# Antibody Fv variants against the CBM6 domain of xylanase Z

The starting design is an antibody Fv modelled against the CBM6 carbohydrate-binding domain of endo-1,4-beta-xylanase Z from Acetivibrio thermocellus. All structures and binding effects here are computed, not measured.

Target sequence: TRIEAEDYDGINSSSIEIIGVPPEGGRGIGYITSGDYLVYKSIDFGNGATSFKAKVANANTSNIELRLNGPNGTLIGTLSVKSTGDWNTYEEQTCSISKVTGINDLYLVFKGPVNIDWFTFG

Starting design: VH: QVQLVQSGAEVKKPGASVKVSCKAFGYTTTDYIMHWVRQAPGQGLEWVGWILIEYGFTNYAQKFQGRVTMTRDTSISTAYMELSRLRSDDTAVYYCARRKEGPLYLDIWGQGTMVTVSS VL: DIQMTQSPSSVSASVGDRVTIACRASESIRSRLNWYQQRPGKAPQLLIYAASKLHSGVPSRFSGSGSGTDFTLTINSLQPEDFATYYCQQLFPFGSTFGGGTKLEIK

Modelled complex:
């Protein structure tokens, strides 16, 4: 199930804004800087998620760390965000994660800038 | 308490390269971003770019894209800025300045490194 | 590219005066504005971040205000040690620019 990035339950940032996502229709998260994080409470990983996919835009490169139950909680994976050419060209990018089951709070901990529309676990 | 100590002054000819170092003392973590800012004699501050120490990701001001390379060696807590194809208007004091992850400001600055480019 | 314009470029004032320095951004930066003090021969030091928040250890006579495109730094009851050049800075996650500076000369 897709999770919209702007539907966070918690935020730690001095710069993040909800932004429009081309083409028309979506909202996402931008103005992300290193050390920012977003919290998504009570995510049900079901029988066991082993991958993470996000729709992202980045003129450069950065990492998104996936952590459970705290900004310094268990690291389950890292998305190595590759350049998409600019801040308005979105592509789906995927990483493997440690198998996660059941309900956990998800922390997206950002290491460098990225624009993010939505994400999902597989 | 944190200090940033930079390498000494450099005199270079046009066309050469310079590599300035910035060593962090009193803080051993890698959860910061090192910015580089320069100041030509009698002029204001000019942002050059940043490097995320933990992962080595960089972002450079467009003016310097293609001429600047920022690197780091976390084993000795040192960041580097290399500027190539120097010209006389690159003469400036080059500062490193730390940003801790989180807030958007530069809280600790190095003492500056004078780079003089003359023929 | 966001341009930052400071005014005035210099100002002379007496100890005890109130001084106001302006900084204008070419487009909205919300509150992503910092102020730095640079004494002659020294590296800059952070005074104000997020437009109005005082950095630890900075005297309360310094204050910042504004949002969007127009910002001010105010020094109440100017002291001799405030002789310096002041810079505003916008700092986005992907880049930064500084204002041209305001040199404060104390009579």

Numbering is sequential along each chain. The heavy chain covers target T33 to G35, T61 to E65, K111 and P113. The light chain sets two arginines against target E17 and lays its third loop across target Y31 and W87. Each variant is built on, and compared with, the best design so far, called the working design.

## Around target S34, Y31 and T61

Variant 1 combines heavy-chain I33Y and E101V with light-chain F92S. I33 rests on target S34, E101 hydrogen-bonds to target S34 and pairs with K111, and F92 touches target Y31. If these substitutions are made, the binder is predicted to bind far worse. No reliable pose emerges, so contacts cannot explain the loss.

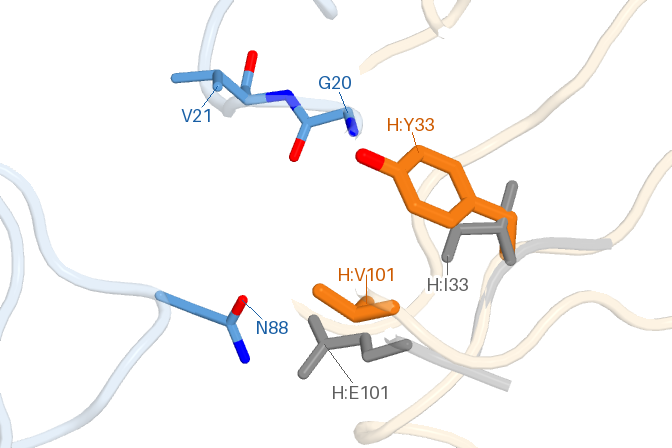
Heavy-chain E101V and I33Y, with the old binder overlaid on the new pose, old side chains gray, new ones orange and target G20, V21 and N88 blue. Each close-up shows one of several predicted models, with close polar atoms joined by dashes; only those that persist from model to model count as bonds in the text.

Variant 2 pairs heavy-chain I33N, at target S34, with light-chain F94I, where the ring lies against target Y31 and W87. For this binder, the pair is predicted to be roughly binding-neutral, and the start stays. N33 only grazes target S34, while I94 trades target Y31 for P113, perhaps an even exchange.

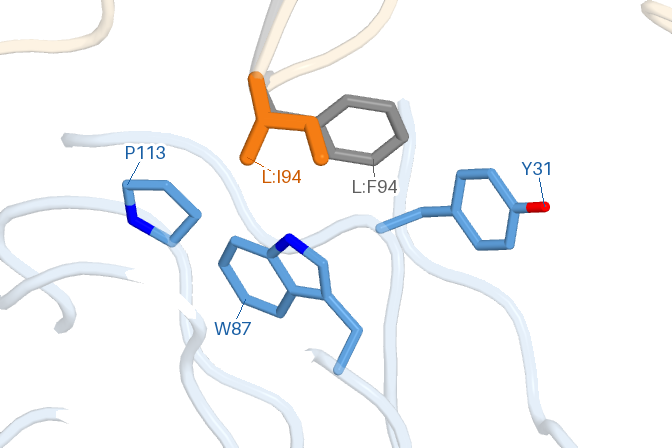
Light-chain F94I beside target Y31, W87 and P113.

Variant 3 makes heavy-chain P103L, where proline brushes target S14, and light-chain F94Y, at target Y31 and W87. In this binder, the pair boosts predicted binding and is carried forward. L103 finds no lasting contact. Y94 keeps the aromatic packing, reaches target P113, and hydrogen-bonds to target N115 and the Y31 backbone. Its hydroxyl plausibly suits the polar edge of this aromatic patch.

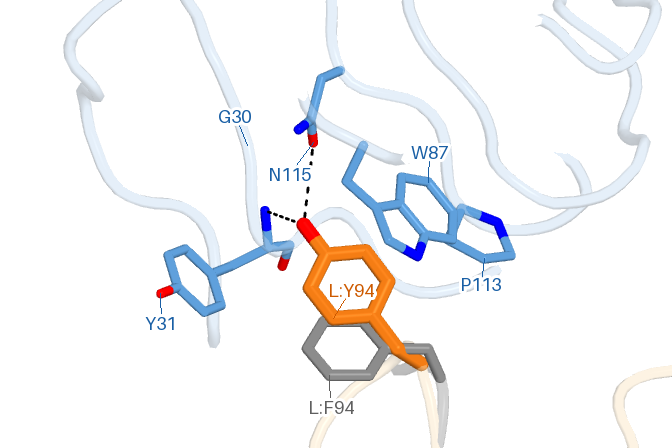
Light-chain F94Y among target Y31, W87, P113 and N115.

Variant 4 makes heavy-chain F57H and light-chain P93Y. F57 lies along target T61 to N63, and P93 along target Y31 to T33. Under these substitutions, computed affinity goes up, and both join the working design. H57 hydrogen-bonds to target T61 and N63, while Y93 meets target Y31, W87 and P113. Histidine's ring nitrogens may suit that polar stretch, though either change could be responsible.

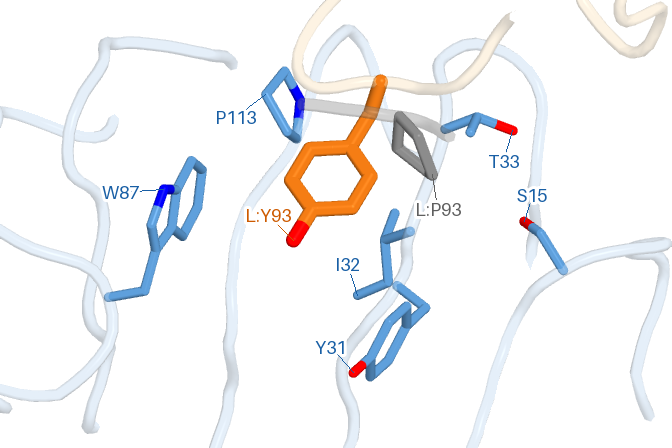
Light-chain P93Y near target Y31, T33, W87 and P113.

Variant 5 combines heavy-chain I33Y, E101V and G102K. I33 now skims target S34, E101 engages target S34, G35 and K111, and G102 shares a backbone hydrogen bond with target S34. If all three are made, the binder is expected to bind far worse. Again there is no dependable pose to interpret.

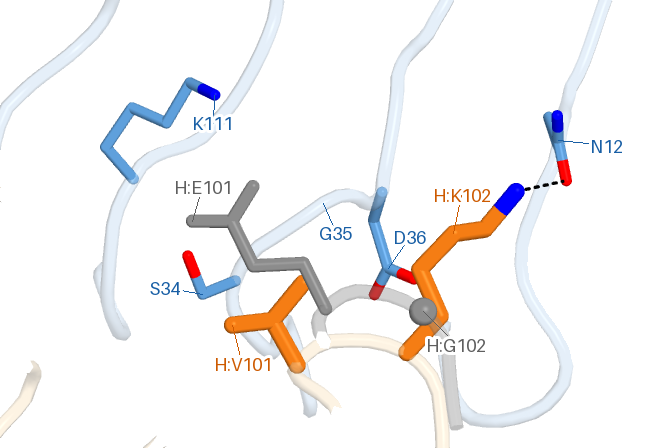
Heavy-chain E101V and G102K with target N12, S34 and K111.

Variant 6 takes heavy-chain I33Y and G102K, both at target S34, with light-chain F92S, whose ring currently touches target S15, Y31 and T33. For this binder, the combination hinders predicted binding. Y33 hydrogen-bonds to the target S34 backbone and K102 to target N12, but S92 makes no stable contact. The lost ring may outweigh the added bonds.

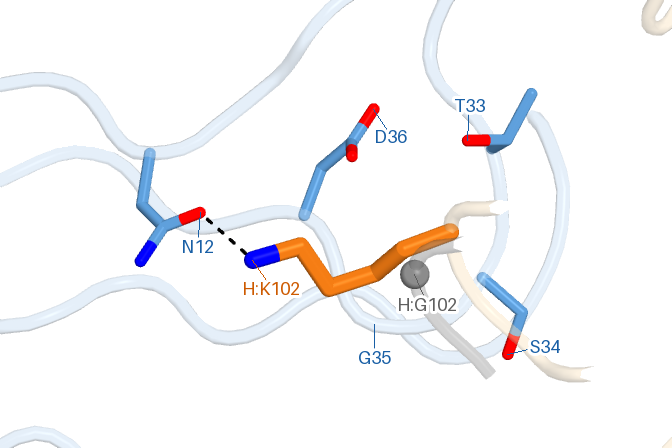
Heavy-chain G102K beside target N12, S34 and G35.

Variant 7 joins the same heavy-chain I33Y and G102K to light-chain Y93P, replacing a ring on target Y31, W87 and P113. In this binder, the set slightly boosts modelled binding and enters the working design. Y33 hydrogen-bonds to target T33 and S34, K102 reaches target N12 and G35 while keeping its backbone bond, and P93 returns to target Y31 to T33. Since the heavy-chain pair is tolerated here, E101V and F92S become the likelier causes of the earlier losses.

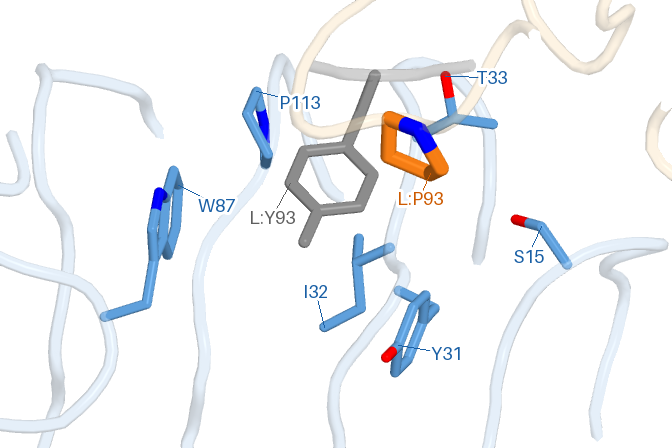
Light-chain Y93P with target Y31, I32, T33 and W87.

## Target E17, W87 and the E65 side

Variant 8 makes light-chain R30K, P93L and Y94M. R30 pairs with target E17, P93 follows target Y31 to T33, and Y94 holds target Y31, W87 and N115. Under these changes, predicted affinity goes down. K30 keeps the salt bridge and L93 the packing, but M94 touches only target W87, making the lost tyrosine contacts a plausible cause.

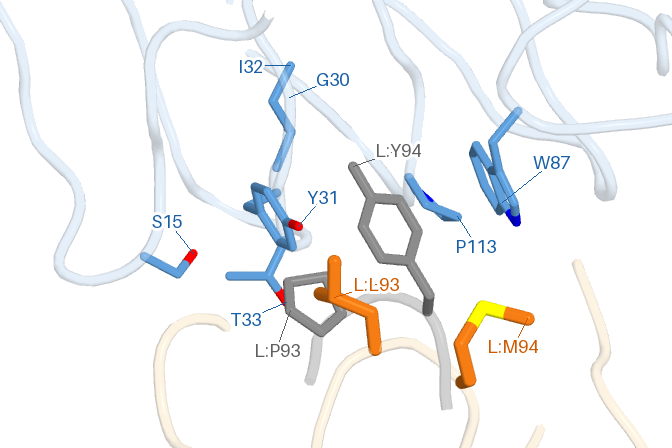
Light-chain P93L and Y94M near target Y31, T33 and W87.

Variant 9 pairs light-chain R32N with Y94K. R32 forms a salt bridge with target E17 and contacts S15 and Y31, while Y94 sits as before. If both are made, the binder is predicted to bind worse. N32 loses touch with the target, and K94 retains only target W87. Either loss could matter.

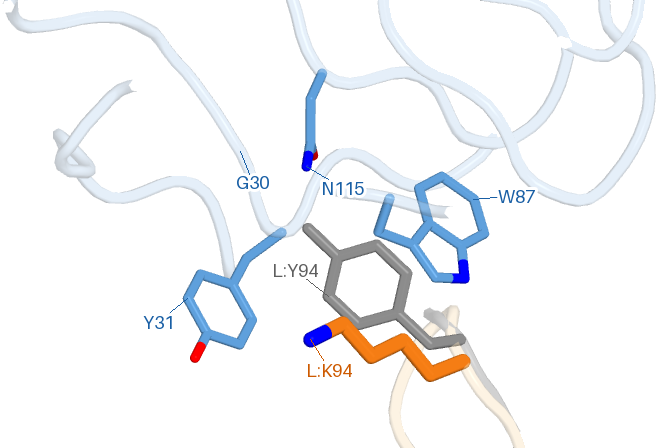
Light-chain Y94K beside target Y31, W87 and N115.

Variant 10 combines heavy-chain L52Y, against target S34 and K111, with light-chain Y94I, at target Y31, W87 and N115. For this binder, the pair hinders computed binding. Y52 keeps both neighbours, and I94 rests on target W87 and P113 without hydrogen bonds. Heavy-chain E101 also loses its bond to target S34, so both chains may contribute.

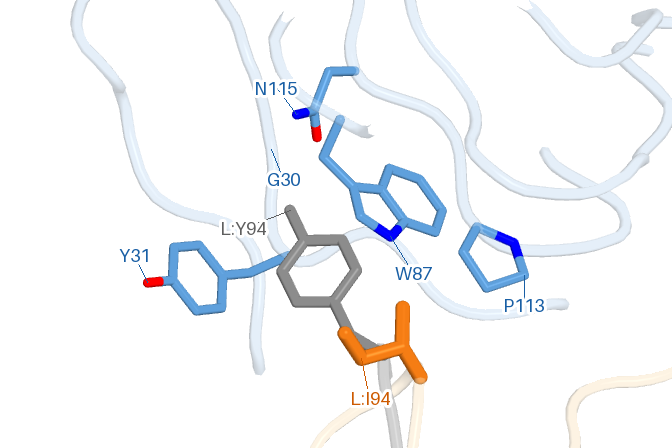
Light-chain Y94I among target Y31, W87, P113 and N115.

Variant 11 makes heavy-chain Y55K and T58H. Y55 lies on target N63 and K111 and hydrogen-bonds to E65, while T58 hardly reaches target N60. In this binder, the pair reduces predicted binding. H58 stays marginal, and K55 forms a salt bridge with target E65 but leaves N63. A charge pair apparently does not replace the ring, perhaps because target K111 is also close.

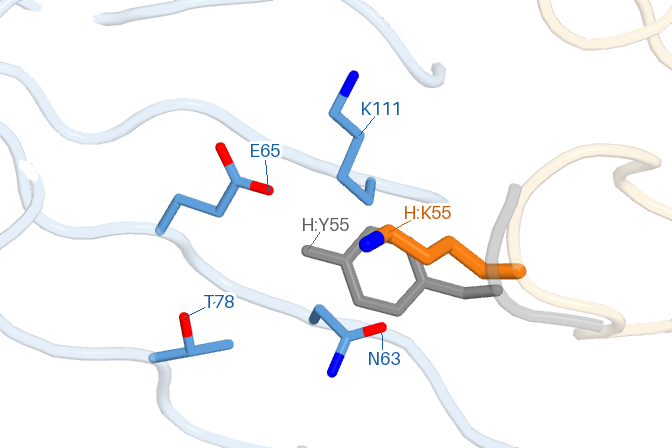
Heavy-chain Y55K with target N63, E65 and K111.

Variant 12 makes light-chain R30N and R32I, replacing both arginines paired with target E17. Under these substitutions, modelled affinity holds about steady, and the working design is unchanged. N30 hydrogen-bonds to target E17, and I32 merely brushes target S14 and S15. The salt bridges seem dispensable, which points toward Y94K in variant 9.

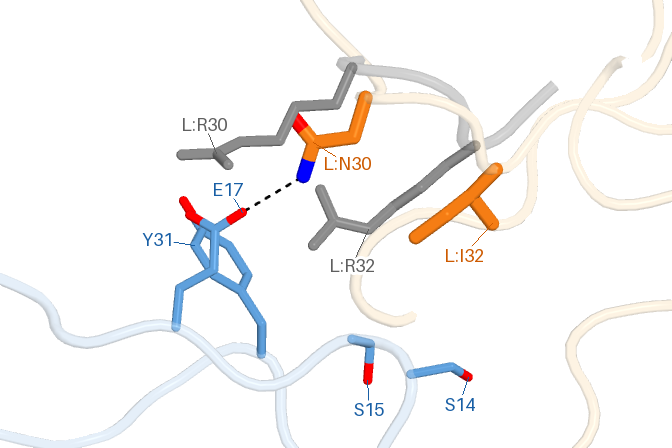
Light-chain R32I and R30N near target S15, E17 and Y31.

## The target N60 to N63 stretch and the aromatic patch

Variant 13 makes heavy-chain H57F and light-chain Y94F. H57 hydrogen-bonds to target T61 and N63, and Y94 to target Y31 and N115. If both are made, the binder is expected to bind far worse. Both phenylalanines pack in place without those bonds, suggesting that the polar atoms matter at one or both sites. Heavy-chain L52 and E54 also lose contacts with target K111.

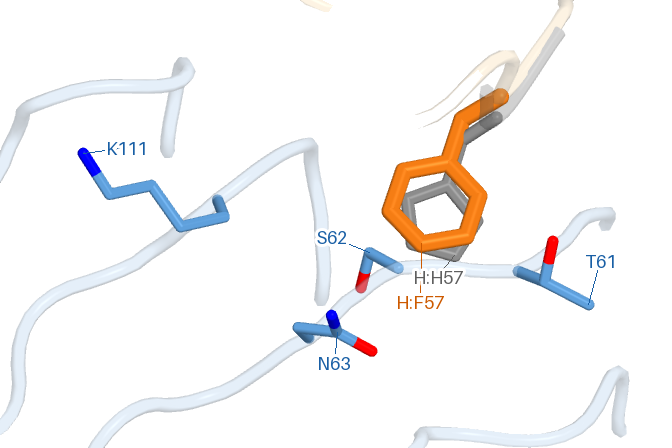
Heavy-chain H57F beside target T61, S62, N63 and K111.

Variant 14 combines the same heavy-chain H57F with R99N and K102R, where the old side chains hydrogen-bond to target T33 and N12 respectively. For this binder, the set greatly hinders predicted binding. R102 retains most of lysine's contacts, N99 disengages, and F57 again offers only packing. Two large losses sharing H57F implicate it without isolating it.

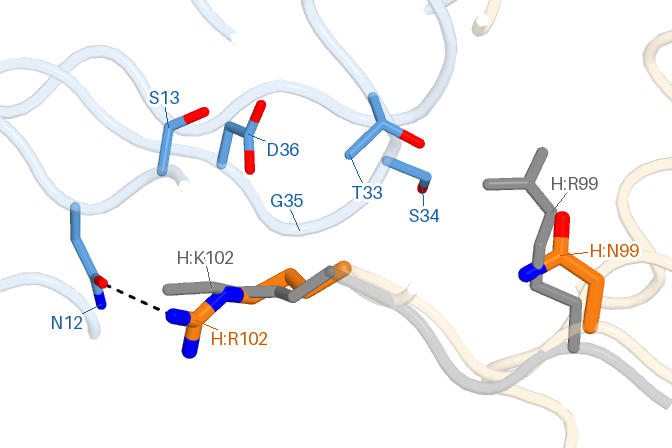
Heavy-chain K102R and R99N with target N12, T33, S34 and G35.

Variant 15 makes light-chain P93G and Y94E, where the old pair covers target Y31 to T33, W87 and N115. In this binder, the changes do not appreciably alter computed binding and are not kept. G93 scarcely meets target Y31, and E94 lies on target W87 and P113. The contacts do not explain this tolerance, but tyrosine's hydrogen bonds are evidently not always required.

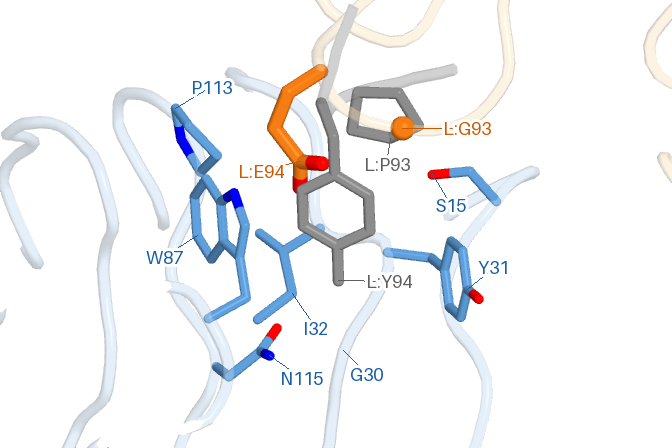
Light-chain Y94E and P93G near target Y31, W87, P113 and N115.

Variant 16 pairs heavy-chain L52H with N59T. L52 touches target S34 and K111, and N59 touches target N60. Under these substitutions, predicted affinity goes down sharply. H52 hydrogen-bonds to target S34 and T59 to target N60, but heavy-chain Y33 loses its hydrogen bonds and W50 leaves target P113. The new bonds may come at the cost of the surrounding fit.

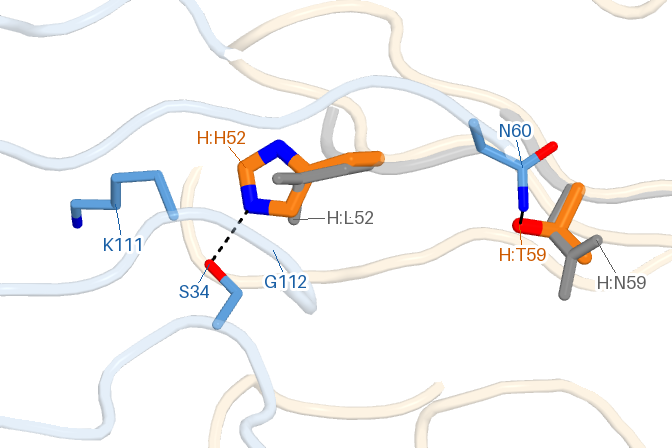
Heavy-chain L52H and N59T with target S34, N60 and K111.

Variant 17 makes heavy-chain Y55D, H57T and N59H, replacing residues that span target N60 to N63, E65 and K111. If these are made, the binder is predicted to bind far worse. No trustworthy pose results. Removing two rings and placing an acid near target E65 are possible reasons.

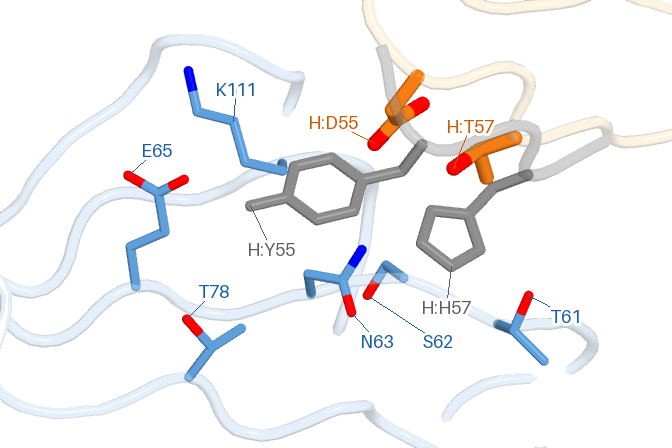
Heavy-chain H57T and Y55D near target T61, N63, E65 and K111.

## Around target K111

Variant 18 makes heavy-chain E101Y and K102Y. E101 bonds to target S34 and K111, and the K102 side chain to target N12. For this binder, the pair hinders modelled binding. Both rings meet target G35, and Y102 keeps the backbone bonds, but the salt bridge and the target N12 bond disappear. Added packing seemingly cannot compensate.

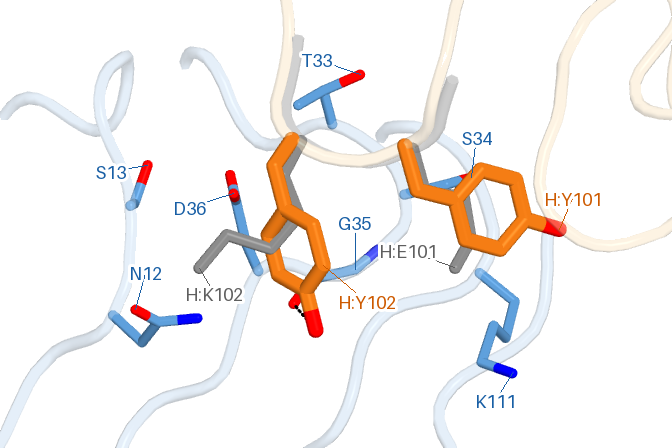
Heavy-chain K102Y and E101Y with target N12, S34, G35 and K111.

Variant 19 pairs heavy-chain E54Y with light-chain P93W. E54 pairs with target K111 but sits near the like-charged E65, and P93 follows target Y31 to T33. In this binder, the pair leaves predicted binding about the same and is not kept. Y54 makes no lasting contact, and W93 covers target Y31, W87 and P113. Losing an attraction and a repulsion together may roughly cancel.

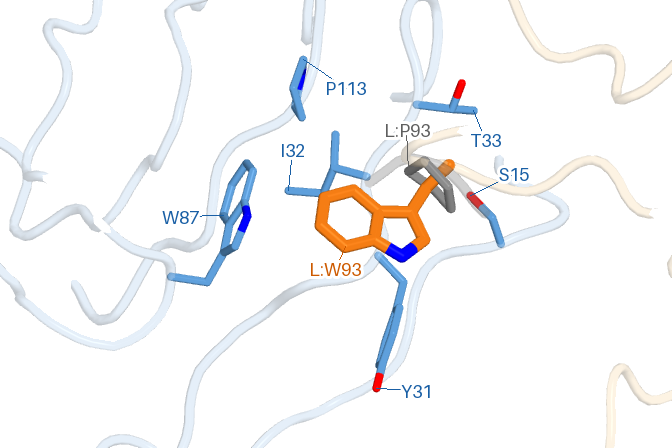
Light-chain P93W beside target Y31, W87 and P113.

## The whole interface

The best design is variant 7, predicted to bind far better than the start. It carries heavy-chain I33Y, F57H, G102K and P103L, and light-chain F94Y.

Final design: VH: QVQLVQSGAEVKKPGASVKVSCKAFGYTTTDYYMHWVRQAPGQGLEWVGWILIEYGHTNYAQKFQGRVTMTRDTSISTAYMELSRLRSDDTAVYYCARRKEKLLYLDIWGQGTMVTVSS VL: DIQMTQSPSSVSASVGDRVTIACRASESIRSRLNWYQQRPGKAPQLLIYAASKLHSGVPSRFSGSGSGTDFTLTINSLQPEDFATYYCQQLFPYGSTFGGGTKLEIK

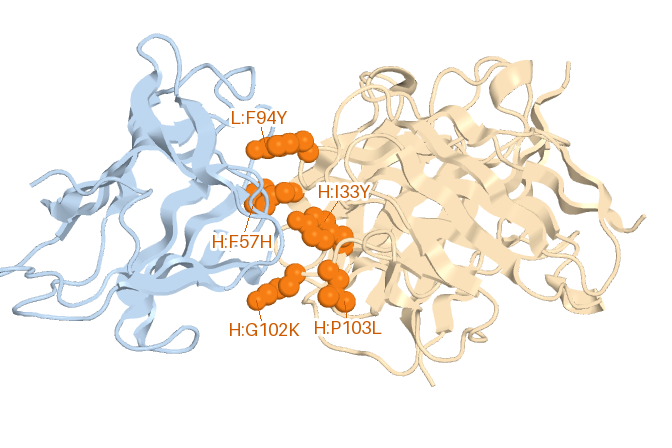
The final complex, with the target pale blue, the binder pale orange and side chains that differ from the start as orange spheres.

Because every variant changes several residues, each positional preference is an inference. The predictions favor rings that both pack and hydrogen-bond: histidine at heavy-chain 57 for target T61 and N63, and tyrosine at heavy-chain 55 for target N63 and E65. Tyrosine at light-chain 94 similarly suits target Y31, W87 and N115, although glutamate is tolerated beside G93.

Around target S34 and K111, they favor an acid at heavy-chain 101 and leucine at 52, with weaker support for tyrosine at 33 and lysine at 102. Light-chain 92 appears to prefer a ring against target Y31. Light-chain 30, 32 and 93 and heavy-chain 54 look more permissive.

The predictions argue against phenylalanine at heavy-chain 57, valine or tyrosine at heavy-chain 101, serine at light-chain 92, and giving up established packing at heavy-chain 52 or 55 for a new polar bond.